# Design review: an antibody Fv against an RloB family protein

The target was an RloB family protein from Acidaminococcus intestini.

Target sequence: MTGRNGDEVYVLLDADSEQYKKEQIKEAISIGKNKNVNVIISNPCFELWFLLHFEYTTKYFSSNRELIKELKRYIKNYEKNLDVFTMLEDKQMDALKNAKKLHSVHAETRKQLGYVQNPETDIDILVDKLKS

Starting heavy and light chains, each numbered sequentially: VH: EVQLQESGPSLVKPSQTLSLTCSVTGDSIDDEKWSWIRKFPGNKLEYMGYIYYQDYYYYHPSLKSRISITRDTSKNQYYLQLNSVTTEDTATYYCASEHLDVWGAGTTVTVSS VL: DIVLTQSPATLSVTPGDSVSLSCRASQSVYNFLHWYQQKSHESPRLLIKYADNLESGIPSRFSGSGSGTDFTLSINSVETEDFGMYFCQQSKGRSRTFGGGTKLEIK

The two are predicted to dock like this:
Amino acid sequence: MTGRNGDEVYVLLDADSEQYKKEQIKEAISIGKNKNVNVIISNPCFELWFLLHFEYTTKYFSSNRELIKELKRYIKNYEKNLDVFTMLEDKQMDALKNAKKLHSVHAETRKQLGYVQNPETDIDILVDKLKS
Amino acid sequence: EVQLQESGPSLVKPSQTLSLTCSVTGDSIDDEKWSWIRKFPGNKLEYMGYIYYQDYYYYHPSLKSRISITRDTSKNQYYLQLNSVTTEDTATYYCASEHLDVWGAGTTVTVSS
Amino acid sequence: DIVLTQSPATLSVTPGDSVSLSCRASQSVYNFLHWYQQKSHESPRLLIKYADNLESGIPSRFSGSGSGTDFTLSINSVETEDFGMYFCQQSKGRSRTFGGGTKLEIK
Repeated sequence: MTGRNGDEVYVLLDADSEQYKKEQIKEAISIGKNKNVNVIISNPCFELWFLLHFEYTTKYFSSNRELIKELKRYIKNYEKNLDVFTMLEDKQMDALKNAKKLHSVHAETRKQLGYVQNPETDIDILVDKLKS
Repeated sequence: EVQLQESGPSLVKPSQTLSLTCSVTGDSIDDEKWSWIRKFPGNKLEYMGYIYYQDYYYYHPSLKSRISITRDTSKNQYYLQLNSVTTEDTATYYCASEHLDVWGAGTTVTVSS
Repeated sequence: DIVLTQSPATLSVTPGDSVSLSCRASQSVYNFLHWYQQKSHESPRLLIKYADNLESGIPSRFSGSGSGTDFTLSINSVETEDFGMYFCQQSKGRSRTFGGGTKLEIK
């Protein structure tokens, strides 16, 4: 999944993707740095961004199913095709704040291990860029 | 563990400003939503508003011209100011956490000459 | 603004009865509807959040249902400690609104 903002390219990846192993994701990050491509990762998956609209959590999610189960406590009929943007529009500031708190909690470990932690998402970086 | 306590005057004269303090212990108030709610005689609740970020807050439309919610993170307190009060502002005032799962005990304020 | 209309205004019951309290929103609030109990001389207590999520420590005789504009709080086999006011509250968007309340009283 890719997007553009001006002359920049963004690639959105799930850390718990069936399509990619951890080593392939690390390689994609390295390639992105070398080619000025911004890799936006969510661990375990993009739905963490939706969950952060409703709560802050440092809970480890062993799978995307576990995370989606938790999300359904707030969005009962959640399916990937559901248009949740309108539903969550006025809660985006909550999600930005919570994602940044997760970055703070994980900062040292992420630096040491070179990889996004669980739970953590870089979607806030994309959102901040799109708002500037 | 998280505790909230309201403090302030129990009697305020009409046209004056009502000022209340919520003292929070057991957690930091920094970067969280904190609410004021009041209960009128007759057991009606009104959500007065909350404070969150600098420009991200909510005030009840009927109070928008008279209400201010502020905070002092160094004291771990947040505040309610309600200007130009009338007898219709007589109520029990509560402070409450973001999800309204922790409430103060409430403080009753009477507006009377 | 979003108006929440609660009915009935008063509900008189005998302990052991099962009851349902209604809350209607003037527009969809999705699942963003919460229920509170307030007993005499106490602060409100959260019972249910997001329509049907029972809060920790709340007895299982309380349950919630509904979505969009129509919501129900159910109490199976009312106990004497359940007397008091019940309020619904919405959290769609930035605004927050309480309903007018339902008084649950002993017959």

Nothing was measured experimentally; all structures and binding effects were computational predictions.

## 1. Heavy Y53L + light Y30W

Heavy Y53 rested against target M93 and K97, and light Y30 against target M87. The pair was predicted to be neutral, so the starting design remained the incumbent. The tryptophan kept the methionine contact, while heavy L53 reached only target M93 and heavy Y52 also left target K97.

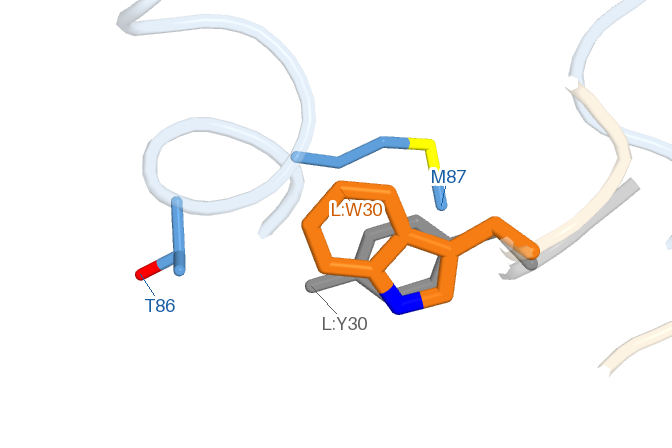
Light Y30W beside target T86 and M87, with the old side chain gray, the new one orange and target residues blue. Only one of the repeated predictions is pictured each time, with dashes for its possible hydrogen bonds; the discussion ignores those that don't recur across predictions.

## 2. Heavy Y52F + light N31Q

Heavy Y52 hydrogen-bonded to target D94 and lay against D94 and K97; light N31 grazed target Y74 and K76. The candidate showed a predicted loss. Light Q31 met target K76, and the phenylalanine preserved the packing but lacked the bonding hydroxyl, a plausible cause.

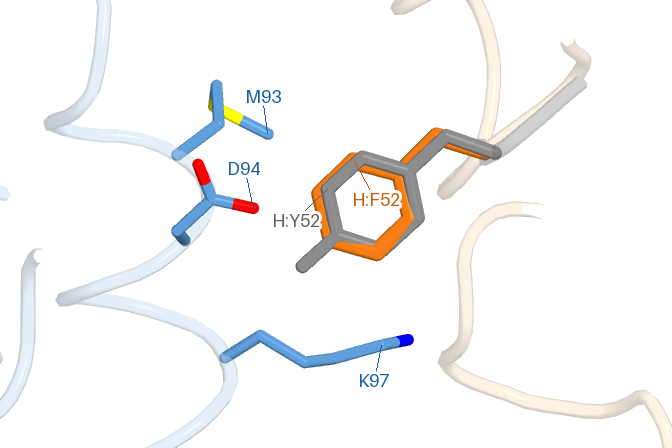
Heavy Y52F with target M93, D94 and K97.

## 3. Light Y50H + light N53H

Light Y50 contacted target F54 and Y74, while light N53 hydrogen-bonded to target K76 and the R73 backbone. By the model, this candidate was far less likely to bind. It could not be placed reliably, perhaps because aromatic packing and neighbouring polar bonds were disturbed together.

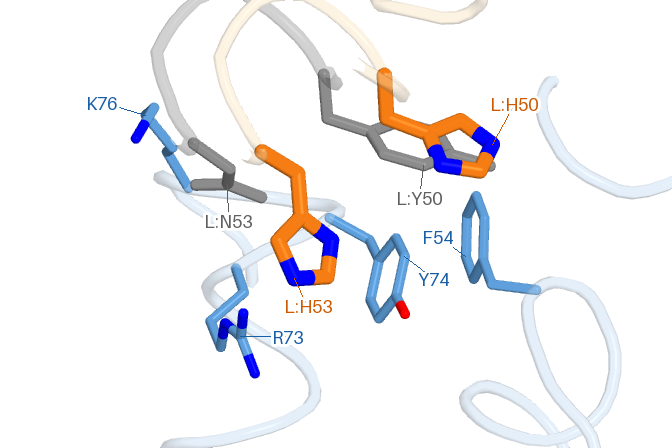
Light Y50H + light N53H with target F54, R73, Y74 and K76.

## 4. Heavy D31E + light F32D

Heavy D31 touched target K97, and light F32 sat against target F54, M87 and K91. Predicted binding was essentially unchanged, and the incumbent stayed. Heavy E31 made a backbone hydrogen bond with target K97, and light D32 formed a salt bridge to target K91, possibly offsetting the lost ring.

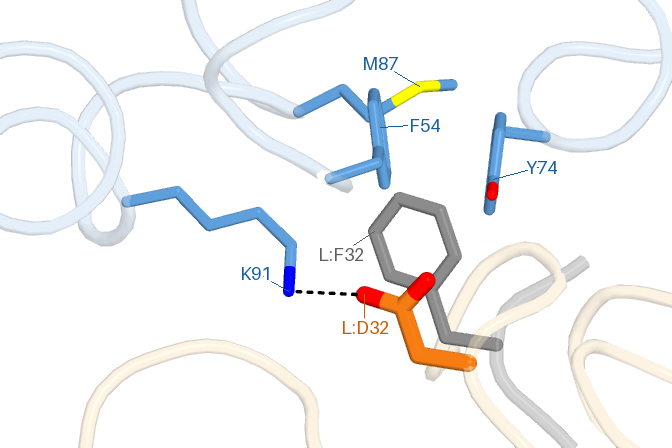
Light F32D with target F54, Y74, M87 and K91.

## 5. Heavy E98Q + light Y30W

Heavy E98 lay near the similarly negative target D94, and light Y30 touched target M87. A predicted gain made this candidate the incumbent. Heavy Q98 grazed target F54 and E55, and light W30 covered target T86 and M87. The pose shifted: heavy D31 met target Y56 and replaced heavy E32 as the partner of target K101, while heavy Y52 moved its hydrogen bond to target N98. Relief of charge repulsion was a likely contributor, though neither mutation was tested alone.

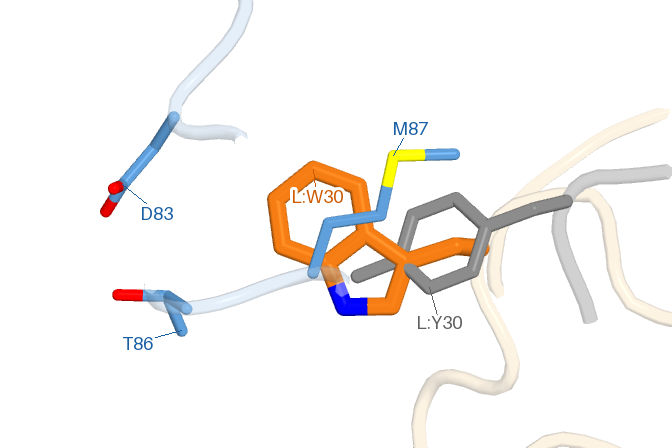
Light Y30W with target D83, T86 and M87.

## 6. Heavy K33S + heavy Y53R

Heavy K33 formed a salt bridge with target D94; heavy Y53 lay along target K97 and K101, hydrogen-bonding to the latter. The mutations were predicted to be strongly deleterious. No dependable pose emerged. Serine could not replace the charge pair, and arginine may have been repelled by the two target lysines.

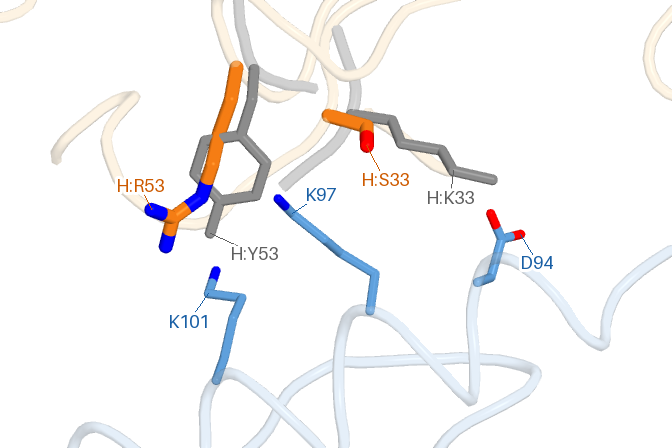
Heavy K33S + heavy Y53R, laid onto the incumbent's pose, with target D94, K97 and K101.

## 7. Heavy K33I + heavy Y56M

Both original residues held target D94, heavy K33 by charge and heavy Y56 by packing and hydrogen bonds to its backbone and side chain. The predicted loss was large. In a shifted pose, both replacements settled on target M93, and heavy D31 and Y52 lost their bonds to target K101 and N98. Two nonpolar side chains were probably poor partners for the aspartate.

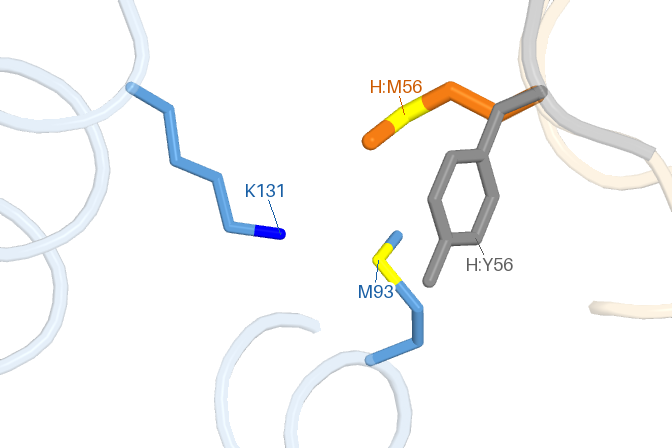
Heavy Y56M with target M93 and K131, the old binder laid onto the new pose.

## 8. Heavy Y56W + light Y50F

Heavy Y56 hydrogen-bonded to target D94, and light Y50 leaned on target Y74. The model rated this candidate much less likely to bind. Light F50 kept its contact, whereas heavy W56 exchanged the bonds for packing against target M93 and K97, making the heavy mutation the likelier cause.

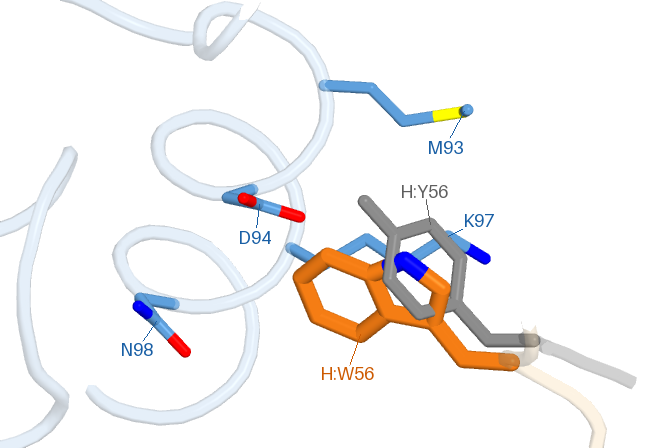
Heavy Y56W with target M93, D94, K97 and N98.

## 9. Heavy Y53L + light N31Q

Heavy Y53 contacted target K97 and K101, and light N31 skimmed target Y74 and M87. The pair was predicted to be beneficial and joined the incumbent. Heavy L53 kept only target K97, and light Q31 brushed target N77, which did not explain the gain. Both mutations had appeared in rejected candidates, so their effects may have depended on partner mutations or the newer pose.

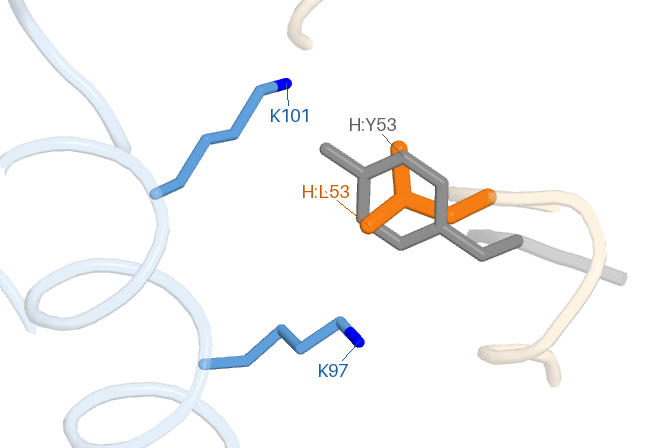
Heavy Y53L with target K97 and K101.

## 10. Heavy Q98D + light G93S

Heavy Q98 scarcely reached target F54, and light G93 was similarly marginal to target D90 and K91. With no clear predicted change, the incumbent stood. Both positions stayed peripheral, although heavy H99 gained a hydrogen bond to the target F54 backbone. An acid was apparently tolerable here when it did not crowd target D94.

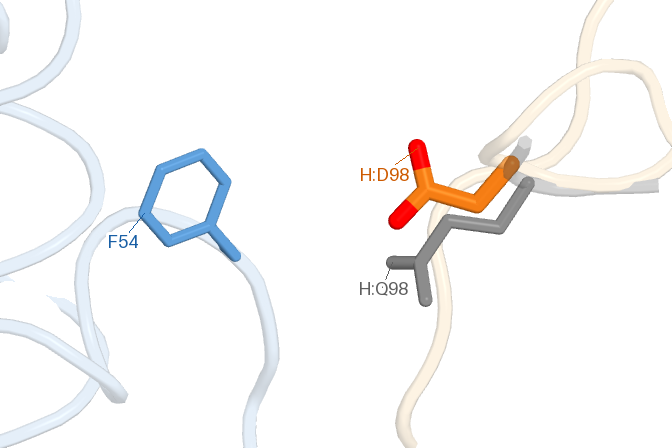
Heavy Q98D with target F54.

## 11. Heavy Y50W + light S91E

Heavy Y50 grazed target D94, and light S91 made a backbone hydrogen bond with target K91. This candidate was more likely to bind, by the model, and became the incumbent. Heavy W50 had no stable target contact, and light E91 kept the backbone bond. The contacts left the gain unexplained, though longer-range attraction to the lysine was possible.

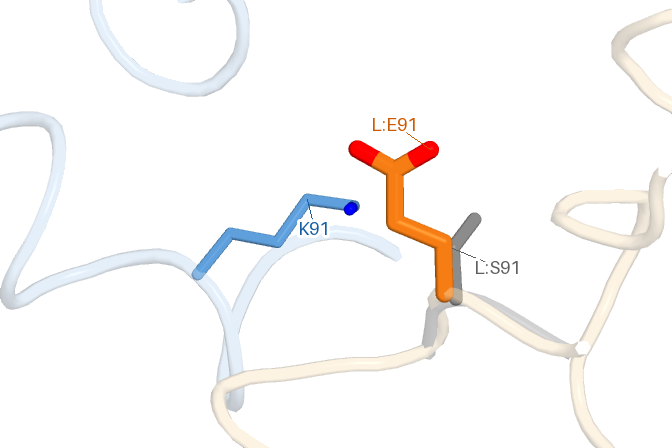
Light S91E with target K91.

## 12. Light F32Y + light D52I

Light F32 nestled against target F54, M87 and K91, while light D52 formed a salt bridge with target K76. A large predicted loss followed. Light Y32 traded packing on target M87 for a hydrogen bond to its backbone, and light I52 merely touched target K76. The lost charge pair or the added hydroxyl may have outweighed new contacts, including a salt bridge from light E91 to target K91.

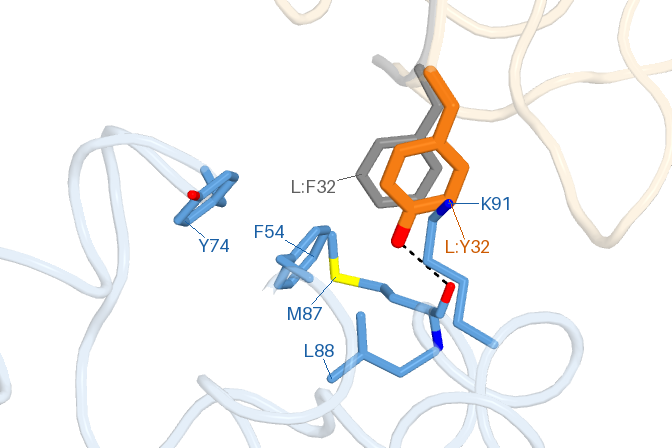
Light F32Y with target F54, Y74, M87, L88 and K91.

## 13. Heavy Y56G + light F32W

Heavy Y56 spanned target M93, D94 and K97 and hydrogen-bonded to D94; light F32 touched target F54, M87 and K91. The combination was predicted to be severely deleterious. Light W32 additionally reached target L88 and the Y74 backbone, but the glycine made no lasting contact, and the shifted binder lost its bonds to target K101. Removing the tyrosine, enlarging the ring or both could have displaced it.

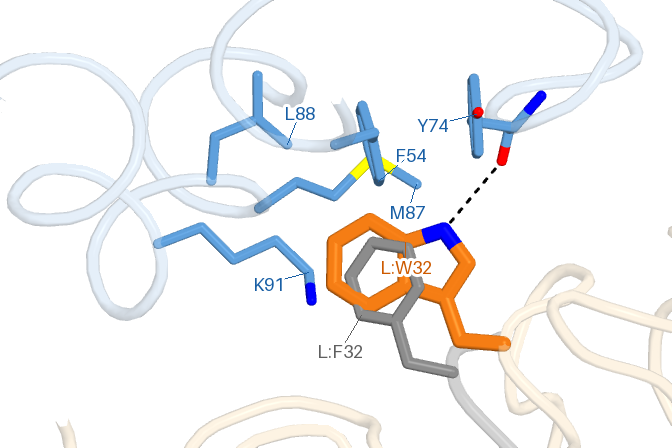
Light F32W with target F54, Y74, M87, L88 and K91.

## 14. Heavy D31N + heavy Y56N

Heavy D31 touched target Y56 and paired with target K101, while heavy Y56 bonded to target D94 between M93 and K97. The result was a predicted loss. Heavy N31 kept its packing but reduced the salt bridge to a hydrogen bond, and heavy N56 reached only target K97. A new salt bridge from light R94 to target D94 apparently did not compensate.

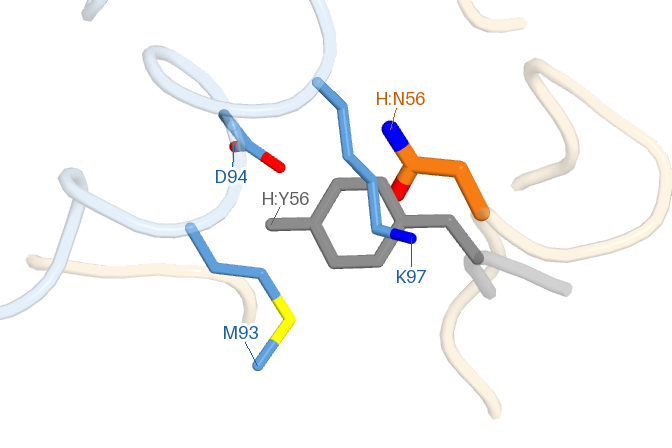
Heavy Y56N with target M93, D94 and K97.

## 15. Light W30Y + light E91D

Light W30 covered target T86 and M87, and light E91 had a backbone hydrogen bond with target K91. These mutations were predicted to be neutral and were not kept. Both replacements reproduced the contacts, suggesting some freedom in ring size and acid length.

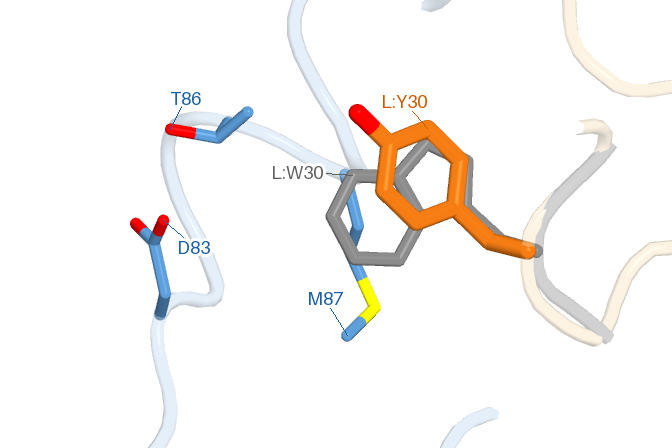
Light W30Y with target D83, T86 and M87.

## 16. Heavy Y52F + light G93L

Heavy Y52 packed against and hydrogen-bonded to target N98; light G93 brushed target D90 and K91. Binding became far less likely, by the model. The pose moved, bringing heavy F52 to target M93 and light L93 to target E89 and breaking the bonds to target K101. As in candidate 2, the missing hydroxyl was suspect, although the leucine's bulk may also have mattered.

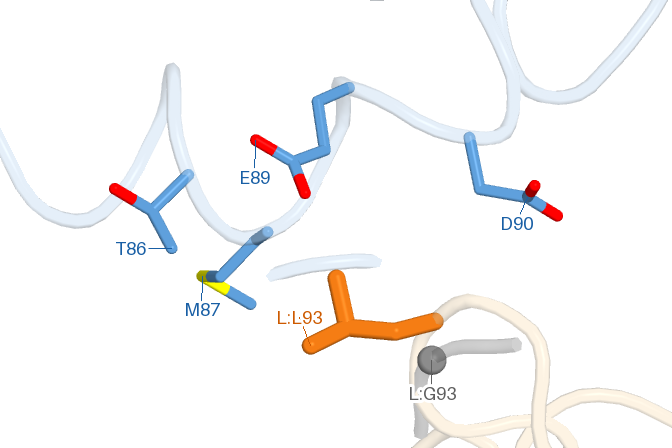
Light G93L with target T86, M87, E89 and D90, the old binder laid onto the new pose.

## The final design and what the predictions favored

Candidate 11 was the best overall, with a confidently modelled interface and a large predicted gain over the start. It carried heavy Y50W + Y53L + E98Q and light Y30W + N31Q + S91E.

Final sequences: VH: EVQLQESGPSLVKPSQTLSLTCSVTGDSIDDEKWSWIRKFPGNKLEYMGWIYLQDYYYYHPSLKSRISITRDTSKNQYYLQLNSVTTEDTATYYCASQHLDVWGAGTTVTVSS VL: DIVLTQSPATLSVTPGDSVSLSCRASQSVWQFLHWYQQKSHESPRLLIKYADNLESGIPSRFSGSGSGTDFTLSINSVETEDFGMYFCQQEKGRSRTFGGGTKLEIK

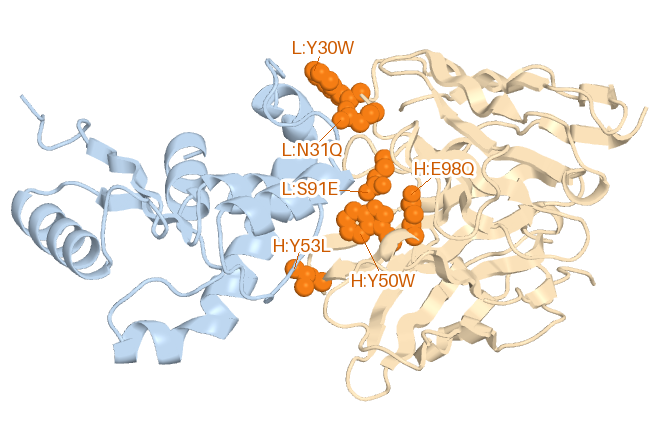
The final complex, with the target pale blue, the binder pale orange and side chains that differ from the start as orange spheres.

On the heavy chain, the predictions favored complementary charges and hydroxyl-bearing rings along the target helix from M93 to K101. Heavy K33 paired with target D94, and heavy D31 and D55 with target K101 and K97, respectively. Heavy Y56 hydrogen-bonded to target D94, and heavy Y52 to target N98. Every candidate replacing heavy K33, Y52 or Y56 showed a predicted loss, though always alongside another mutation. Leucine sufficed at heavy 53.

On the light chain, they favored aromatic packing flanked by charge pairs. Tryptophan or tyrosine at light 30 covered target T86 and M87, light F32 met target F54, M87 and K91, and light Y50 met target Y74. Light D52 paired with target K76, and light K92 with target D90. Acids near target K91 were tolerated at light 91 and, in the starting design, at light 32.

The predictions argued against an acid crowding target D94, arginine beside target K97 and K101, histidines together at light 50 and 53, and, tentatively, extra bulk at light 32 or 93. Candidates that gave up the bonds to target D94 or K76 for nonpolar packing were predicted to fare poorly, even when they gained contacts elsewhere.